# Fitting a minibinder to lumazine synthase

The surface covered by this binder is a largely helical patch of 6,7-dimethyl-8-ribityllumazine synthase from Bdellovibrionales, where nonpolar side chains lie among polar and charged ones. The 78-residue minibinder lays a helix across it. Nothing here is measured experimentally: structures and binding effects alike are computed predictions.

Target sequence: MAELIESKTSVLDDVKIAVVTSRFNKPVTEKLEEGALQRLKELGFRDDQVVFTRVPGALEVPFAIQNLLLAGCDGAVALGAVIRGETTHYEYVCESVERALTHLQLDLNKPIASGVLTTENGEQAYARIGGNKGHKGKEAAEVLVEMLNFKRQIQDGLPGK

Starting binder: QLEEVDPSTLEPLMQYEKFDGSILEGRYREKDGKFYAYYYLDGEQVDAKEFSDPVDMLTYVILYMMKANKEDIEAANQ

Co-folded model of the target and the binder:
């Protein structure tokens, strides 16, 4: 029978996590950041395990994450809000940022969880930062922690090996 | 190989200050359904590329800046 490698959201006391937030659409992105940082604290990560920075817009998020991962962070949370009608070239920005984040994960073999909101309007964005539609910043933080745990488990060896 | 283009005729896209203080800048234009990215180091064109897809162009510009940054970091660590 095949074995399940089950991911966890357990704290890892020897990792550093980067949180990078776009300043564009600041009222939304401040809530994303707040939720991500709070969730990491709830999961048991100390303040000295988390570095965070803010960049002008979503296009700058991959670059800042690259700097932090090369400087020693073990993974990153990418936060931003790209809202139709408020972002020039909305369609291009969303996809290009996600492609760059994917490339960076593979290039550095370090997980990056995206909490970049891509919505038709501000109302949809607000619903996803603490409303009844959940909190994208908290969710991204959880995804990152899960992937860090996954990577640790693989480093210990595949099951049955 | 694209010809040299005056950056004042192009839309700005991204810029990055390199460790030595020089400015690497990407600019673009759309013409006849194609997309063109141009790169300038302190105002001198150092690269250019044509794309048929604007997402490919923007992705390439992001990655271009990230490659330049990675090279700076690697050089500083030697």
């Amino acid at each position: 029978m095949a074995e399940l490698i089950e991911s966890k959201t357990s704290v890892l006391d020897d990792v550093k996590i980067a949180v990078v937030t776009s300043r564009f659409n600041k009222p939304v992105t401040e809530k994303l950041e707040e939720g991500a940082l709070q969730r990491l604290k709830e999961l048991g990560f100390r303040d000295d395990q988390v570095v965070f920075t803010r960049v002008p817009g979503a296009l700058e998020v991959p670059f800042a994450i690259q700097n932090l991962l090369l400087a020693g962070c073990d993974g990153a949370v990418a936060l931003g809000a790209v809202i139709r009608g408020e972002t020039t070239h909305y369609e291009y920005v969303c996809e290009s940022v996600e492609r760059a984040l994917t490339h960076l994960q593979l290039d550095l073999n370090k997980p990056i969880a995206s909490g970049v909101l891509t919505t038709e309007n501000g109302e949809q964005a607000y619903a996803r930062i603490g409303g009844n539609k959940g909190h994208k910043g908290k969710e991204a933080a959880e995804v990152l922690v899960e992937m860090l745990n996954f990577k640790r488990q693989i480093q210990d060896g595949l099951p049955g090996k | 190989q694209l010809e040299e283009v005056d950056p004042s005729t192009l839309e700005p896209l991204m810029q990055y200050e390199k460790f030595d203080g020089s400015i690497l800048e990407g600019r673009y234009r759309e013409k006849d359904g194609k997309f063109y990215a141009y790169y300038y180091l302190d105002g001198e064109q150092v690269d250019a590329k044509e794309f048929s897809d604007p997402v490919d162009m923007l992705t390439y510009v992001i990655l271009y800046m990230m490659k330049a940054n990675k090279e700076d970091i690697e050089a500083a660590n030697q």

Every mutation is made in the binder. Each mutant is built from and compared with the reference, the best design so far, which is initially the starting binder.

## p.Val55Asp

Val55, in the binder's helix, packs against target Tyr92, Glu95 and Arg99, and its backbone hydrogen-bonds to Ser96. Given p.Val55Asp, the model expects greatly diminished binding. No reliable pose emerges. Aspartate probably sacrifices nonpolar packing while bringing a negative charge near target Glu95. Valine stays.

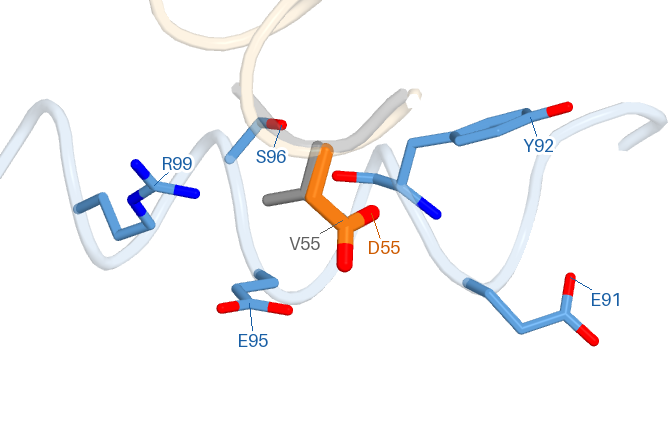
p.Val55Asp with target Glu91, Tyr92, Glu95, Ser96 and Arg99, showing the old side chain in gray, the new in orange and target residues in blue. In every panel, a dashed line is a polar contact in that particular model; the description keeps to bonds found in a majority of the models.

## p.Leu58Ile

One turn along, Leu58 touches target Leu59, Tyr92, Val93 and Ser96. Computed against the reference, p.Leu58Ile is positive for binding and is carried forward. Isoleucine keeps only Tyr92 and Ser96, while binder Leu13 gains contact with target Leu59. Branching nearer the backbone may let neighboring groups settle better, although the contacts alone do not explain the gain.

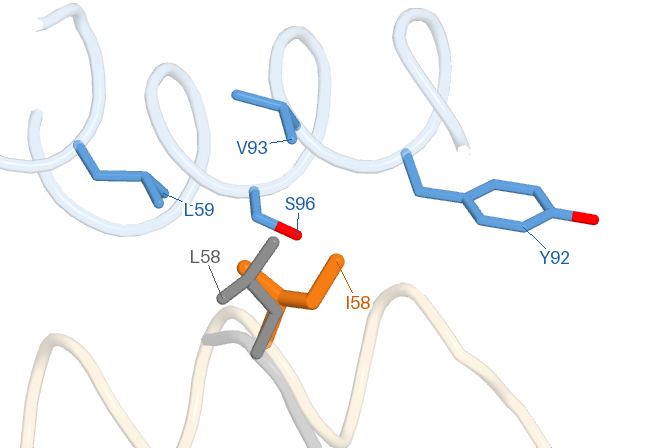
p.Leu58Ile with target Leu59, Tyr92, Val93 and Ser96.

## p.Thr59His

Binder Thr59 hydrogen-bonds to target Ser96 and rests against Arg99. Judged against the reference, p.Thr59His confers much weaker predicted binding. The model cannot place this mutant with confidence. A bulky imidazole probably fits poorly where a small hydroxyl group reaches the serine, and threonine is retained.

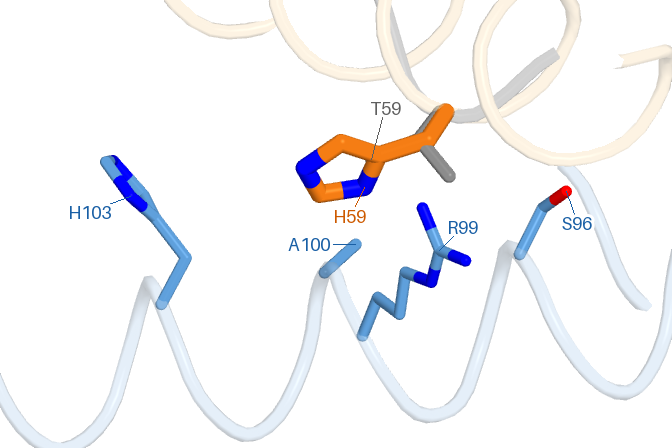
p.Thr59His with target Ser96, Arg99, Ala100 and His103.

## p.Ile62Ala

Binder Ile62 lies among target Leu59, Pro62, Ser96, Val97 and Ala100. The p.Ile62Ala mutant is classified as strongly affinity-reducing in the prediction. It has no dependable docked arrangement, plausibly because a lone methyl group leaves this mostly nonpolar site underfilled. Isoleucine remains.

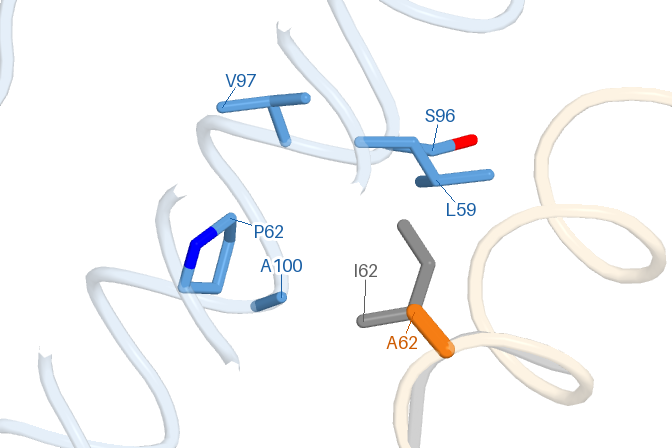
p.Ile62Ala with target Leu59, Pro62, Ser96, Val97 and Ala100.

## p.Met66Ser

Binder Met66 packs against target Pro62, Phe63, Gln66 and Leu104, with a backbone hydrogen bond to Gln66. Think of p.Met66Ser as a large downgrade to predicted binding. Serine keeps the backbone bond and adds another to Gln66, but the packing disappears, as does the bond from binder Thr59 to target Ser96. The new bond apparently cannot repay these losses, so the mutant is set aside.

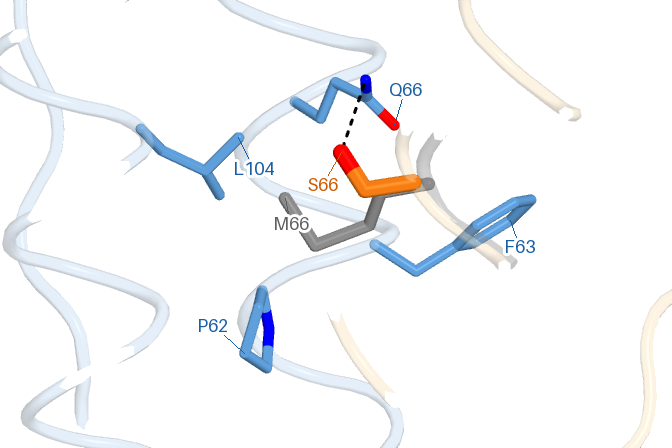
p.Met66Ser with target Pro62, Phe63, Gln66 and Leu104.

## p.Met66Leu and p.Asp72Glu

Met66 changes again, now alongside Asp72, a helix residue without steady target contact. Given both mutations, the model expects improved binding, and the pair enters the reference. Leu66 preserves all of methionine's contacts, while Glu72 remains unengaged. Leucine may fill the site with less flexibility to lose, and glutamate generally favors helices more than aspartate does, but neither mutation can be credited separately.

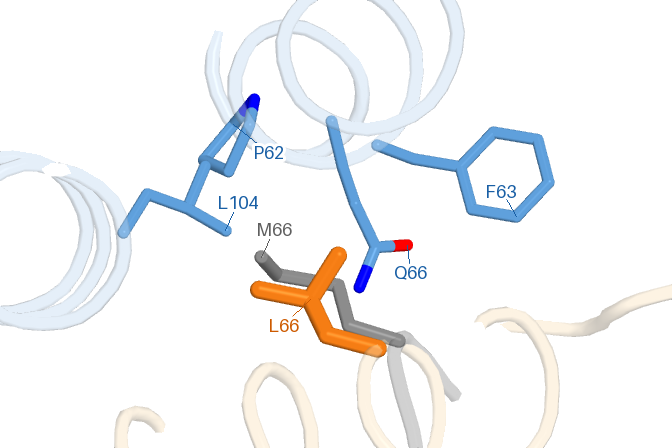
p.Met66Leu with target Pro62, Phe63, Gln66 and Leu104.

## p.Pro54Val

Pro54, early in the binder's helix, leans on target Tyr92. The computed outcome of p.Pro54Val is essentially flat for binding. Valine touches the same tyrosine, suggesting that either compact nonpolar side chain serves. The reference keeps proline.

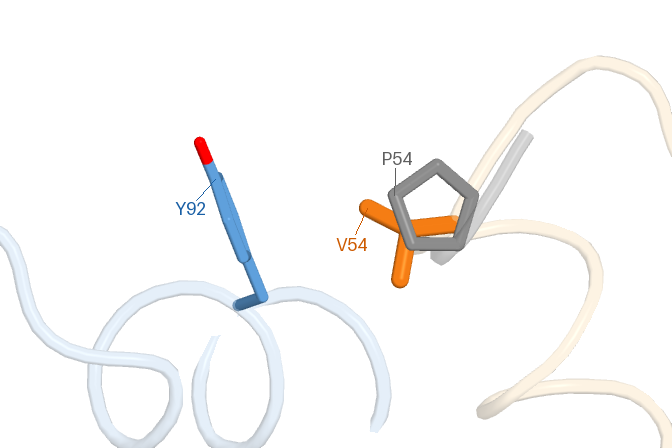
p.Pro54Val with target Tyr92.

## p.Tyr28Lys and p.Asn69Asp

Tyr28, on the binder's second strand, grazes target His89. Binder Asn69 packs against target Phe63 and hydrogen-bonds to Gln66 and Asn67. Relative to the reference, p.Tyr28Lys with p.Asn69Asp confers sharply diminished predicted binding, and neither is kept.

Both new residues lack steady target contact. Binder Ile73, Glu74 and Asn77 now touch target Leu70, while binder Thr59 loses target Ser96 and binder Leu66 loses target Leu104, suggesting a shifted helix. Aspartate lacks asparagine's hydrogen-bond-donating amide, but removing the tyrosine could also disturb the binder's fold.

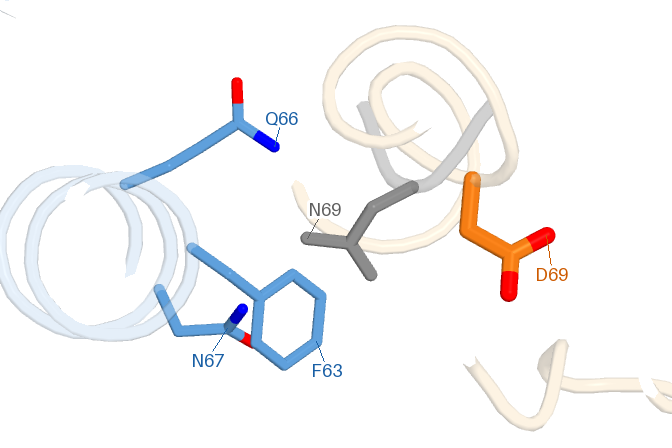
p.Asn69Asp with target Phe63, Gln66 and Asn67.

## p.Leu66Glu

Binder Leu66 nestles against target Pro62, Phe63, Gln66 and Leu104. The prediction classes p.Leu66Glu as strongly affinity-reducing. The complex has no well-defined pose, probably because burying a carboxylate among these mostly nonpolar groups strips away its water with little compensation. Leucine stays.

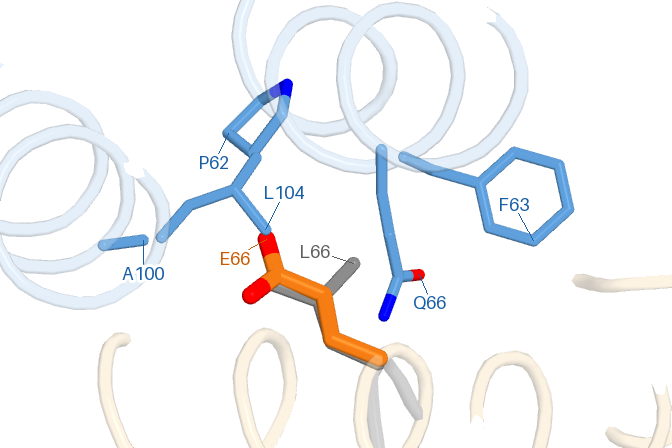
p.Leu66Glu with target Pro62, Phe63, Gln66, Ala100 and Leu104.

## p.Ile62Arg

Binder Ile62 occupies the site formed by target Leu59, Pro62, Ser96, Val97 and Ala100. Think of p.Ile62Arg as a severe downgrade to modelled binding, and it is not adopted. Placement again becomes uncertain. Alanine seems too small here and arginine too long and charged, pointing to a need for medium nonpolar bulk.

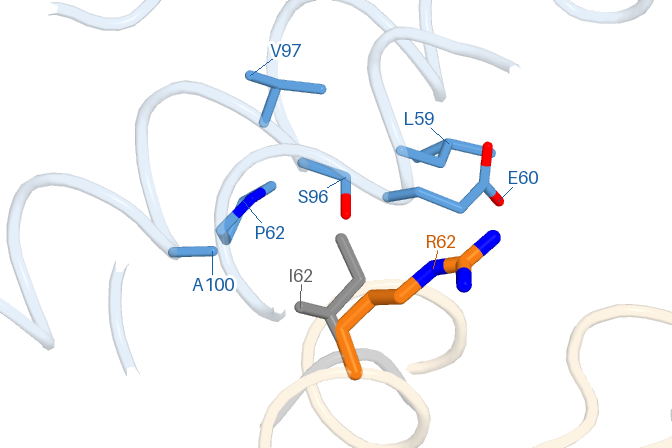
p.Ile62Arg with target Leu59, Glu60, Pro62, Ser96, Val97 and Ala100.

## p.Leu13Val

Leu13, on the binder's first strand, only brushes target Leu59 in the current reference. Given p.Leu13Val, the model expects binding that is about unaltered. Valine makes the same glancing contact, which probably contributes little with either residue. Leucine is retained.

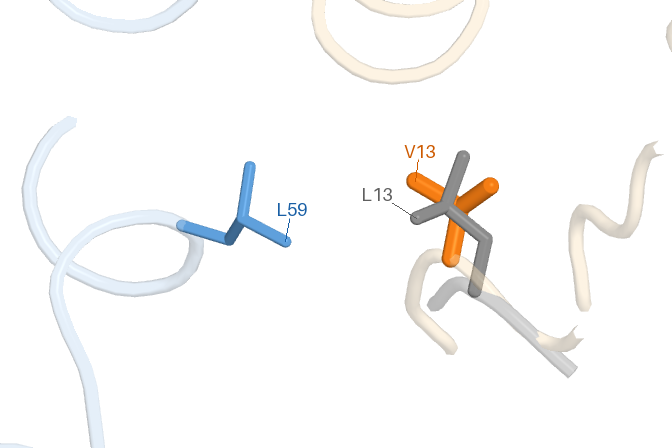
p.Leu13Val with target Leu59.

## p.Leu66Ser

Binder Leu66 supplies packing against target Pro62, Phe63, Gln66 and Leu104. Computed against the reference, p.Leu66Ser is strongly negative for binding. Only the backbone hydrogen bond to Gln66 survives. As with the earlier serine, the side chain seems too short and polar to cover this patch, and leucine remains.

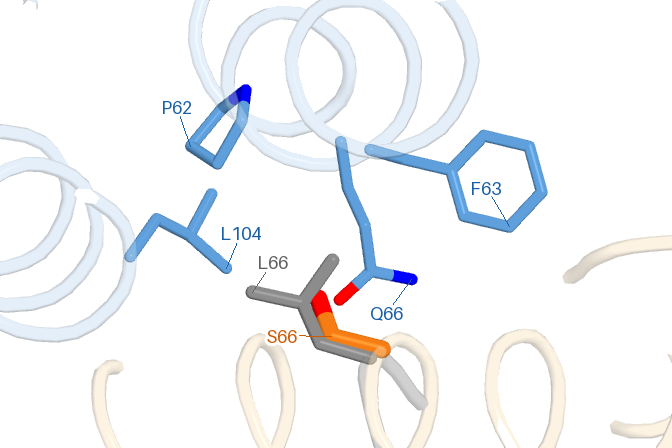
p.Leu66Ser with target Pro62, Phe63, Gln66 and Leu104.

## p.Leu63Tyr

Binder Leu63 lies against target Ala100 and His103. Judged against the reference, p.Leu63Tyr confers diminished predicted binding and is dropped. Tyrosine touches the same two residues, so the contacts do not explain the decline. Its broad ring may simply fit less comfortably.

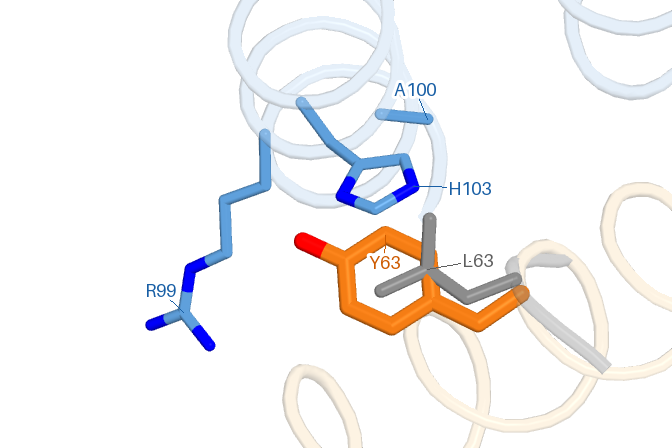
p.Leu63Tyr with target Arg99, Ala100 and His103.

## p.Val55Gln and p.Leu66Arg

Binder Val55 packs against target Tyr92, Glu95, Ser96 and Arg99, while binder Leu66 covers target Pro62, Phe63, Gln66 and Leu104. The double mutant, p.Val55Gln with p.Leu66Arg, is classified as strongly affinity-reducing by the model. No trustworthy pose is found. Both mutations put long polar groups at packing positions, so either or both could be responsible. Neither is carried forward.

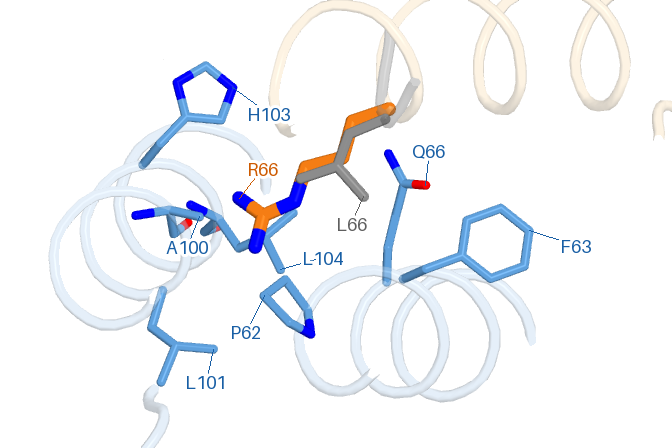
p.Leu66Arg, laid onto the earlier design's pose, with target Pro62, Phe63, Gln66, Ala100, Leu101, His103 and Leu104.

## p.Leu63Glu

Binder Leu63, the partner of target Ala100 and His103, is now exchanged for an acid. Think of p.Leu63Glu as a downgrade to expected binding. Glutamate keeps both contacts and adds a hydrogen bond to His103, but binder Leu66 loses target Leu104. Together with the tyrosine mutant, this suggests that leucine's nonpolar shape matters more than an extra polar bond. Leucine stays.

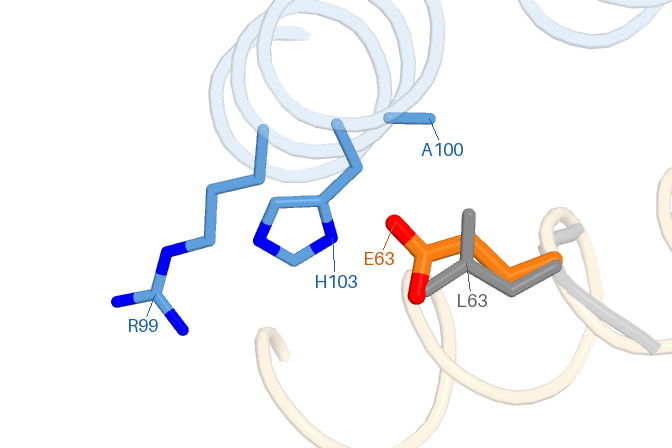
p.Leu63Glu with target Arg99, Ala100 and His103.

## p.Tyr60Asp

Tyr60 sits in the binder's helix without steady target contact. Given p.Tyr60Asp, the model expects improved binding, and this mutant becomes the reference. Aspartate makes no steady contact either, leaving the gain unexplained at the interface. An indirect effect on the binder's conformation or surface charge is possible.

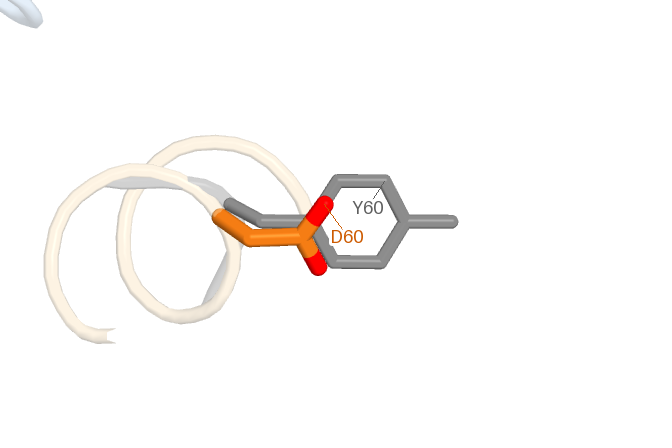
p.Tyr60Asp, with no target residue close enough to draw.

## p.Gly26Ala and p.Val46Ile

Gly26 and Val46 lie on the binder's second and fourth strands, and neither steadily touches the target. The computed outcome of p.Gly26Ala with p.Val46Ile is roughly flat for binding. Each adds one carbon and no lasting target contact, so the binder probably just accommodates them. The reference is unchanged.

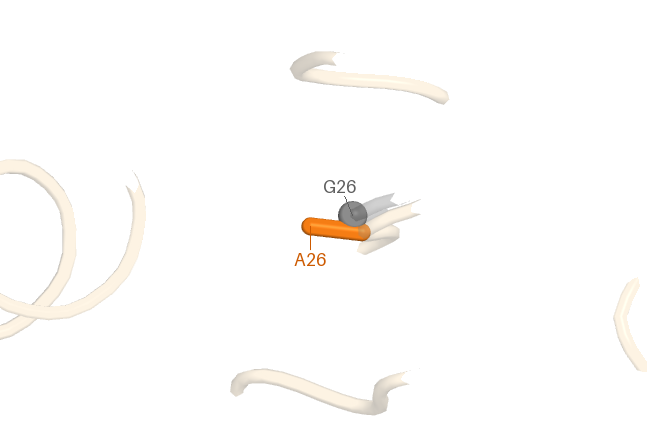
p.Gly26Ala from the double mutant, with no target residue close enough to draw.

## p.Gly26Ala

Here Gly26, which has no steady target partner, changes alone. Judged against the reference, p.Gly26Ala confers no appreciable change in predicted binding and is not kept. Alanine likewise stays clear of the target. The matching outcomes suggest that p.Val46Ile also has little effect.

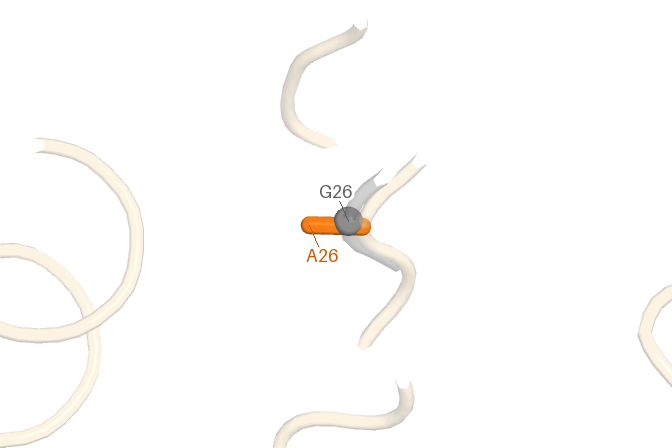
p.Gly26Ala alone, with no target residue close enough to draw.

## What the target wants from a binder

The best design carries p.Leu58Ile, p.Tyr60Asp, p.Met66Leu and p.Asp72Glu. Its predicted binding is far better than that of the starting binder, and its interface is modelled with confidence.

Final binder: QLEEVDPSTLEPLMQYEKFDGSILEGRYREKDGKFYAYYYLDGEQVDAKEFSDPVDMITDVILYMLKANKEEIEAANQ

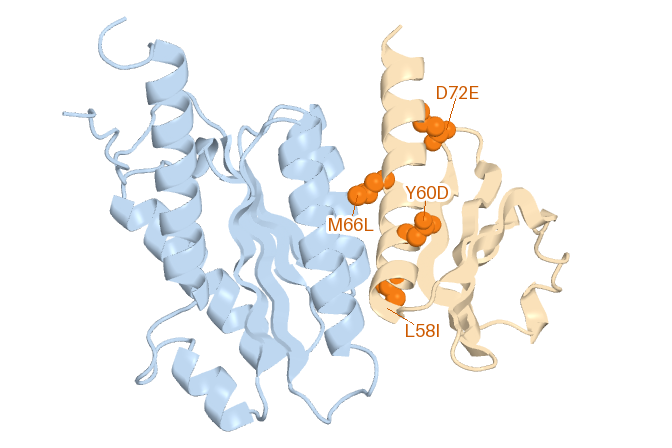
The final complex, with the target pale blue, the binder pale orange and side chains that differ from the start as orange spheres.

The predictions favor a helix presenting compact aliphatic side chains. Binder Ile62 fills the site around target Leu59, Pro62, Val97 and Ala100, and binder Leu66 covers target Pro62, Phe63 and Leu104. Binder Val55 and Ile58 meet target Tyr92 and Ser96, while binder Leu63 lies against target Ala100 and His103. Position 54 accepts proline or valine. From the binder's first strand, Met14 and Tyr16 add packing on target Leu59 and Phe63, respectively.

The favored polar contacts are specific. Binder Thr59 offers a small hydroxyl to target Ser96, and binder Asn69 offers an amide to target Gln66 and Asn67, although that asparagine is changed only in a double mutant. Binder Asp56 and Lys70 form salt bridges with target Arg99 and Asp107, but their importance is untested.

The predictions argue against aspartate at binder position 55, histidine at 59, small or charged residues at 62 and 66, and tyrosine or glutamate at 63. Positions away from the interface can matter, as Asp60 suggests, but within it the model favors keeping close nonpolar packing over trading it for an extra hydrogen bond.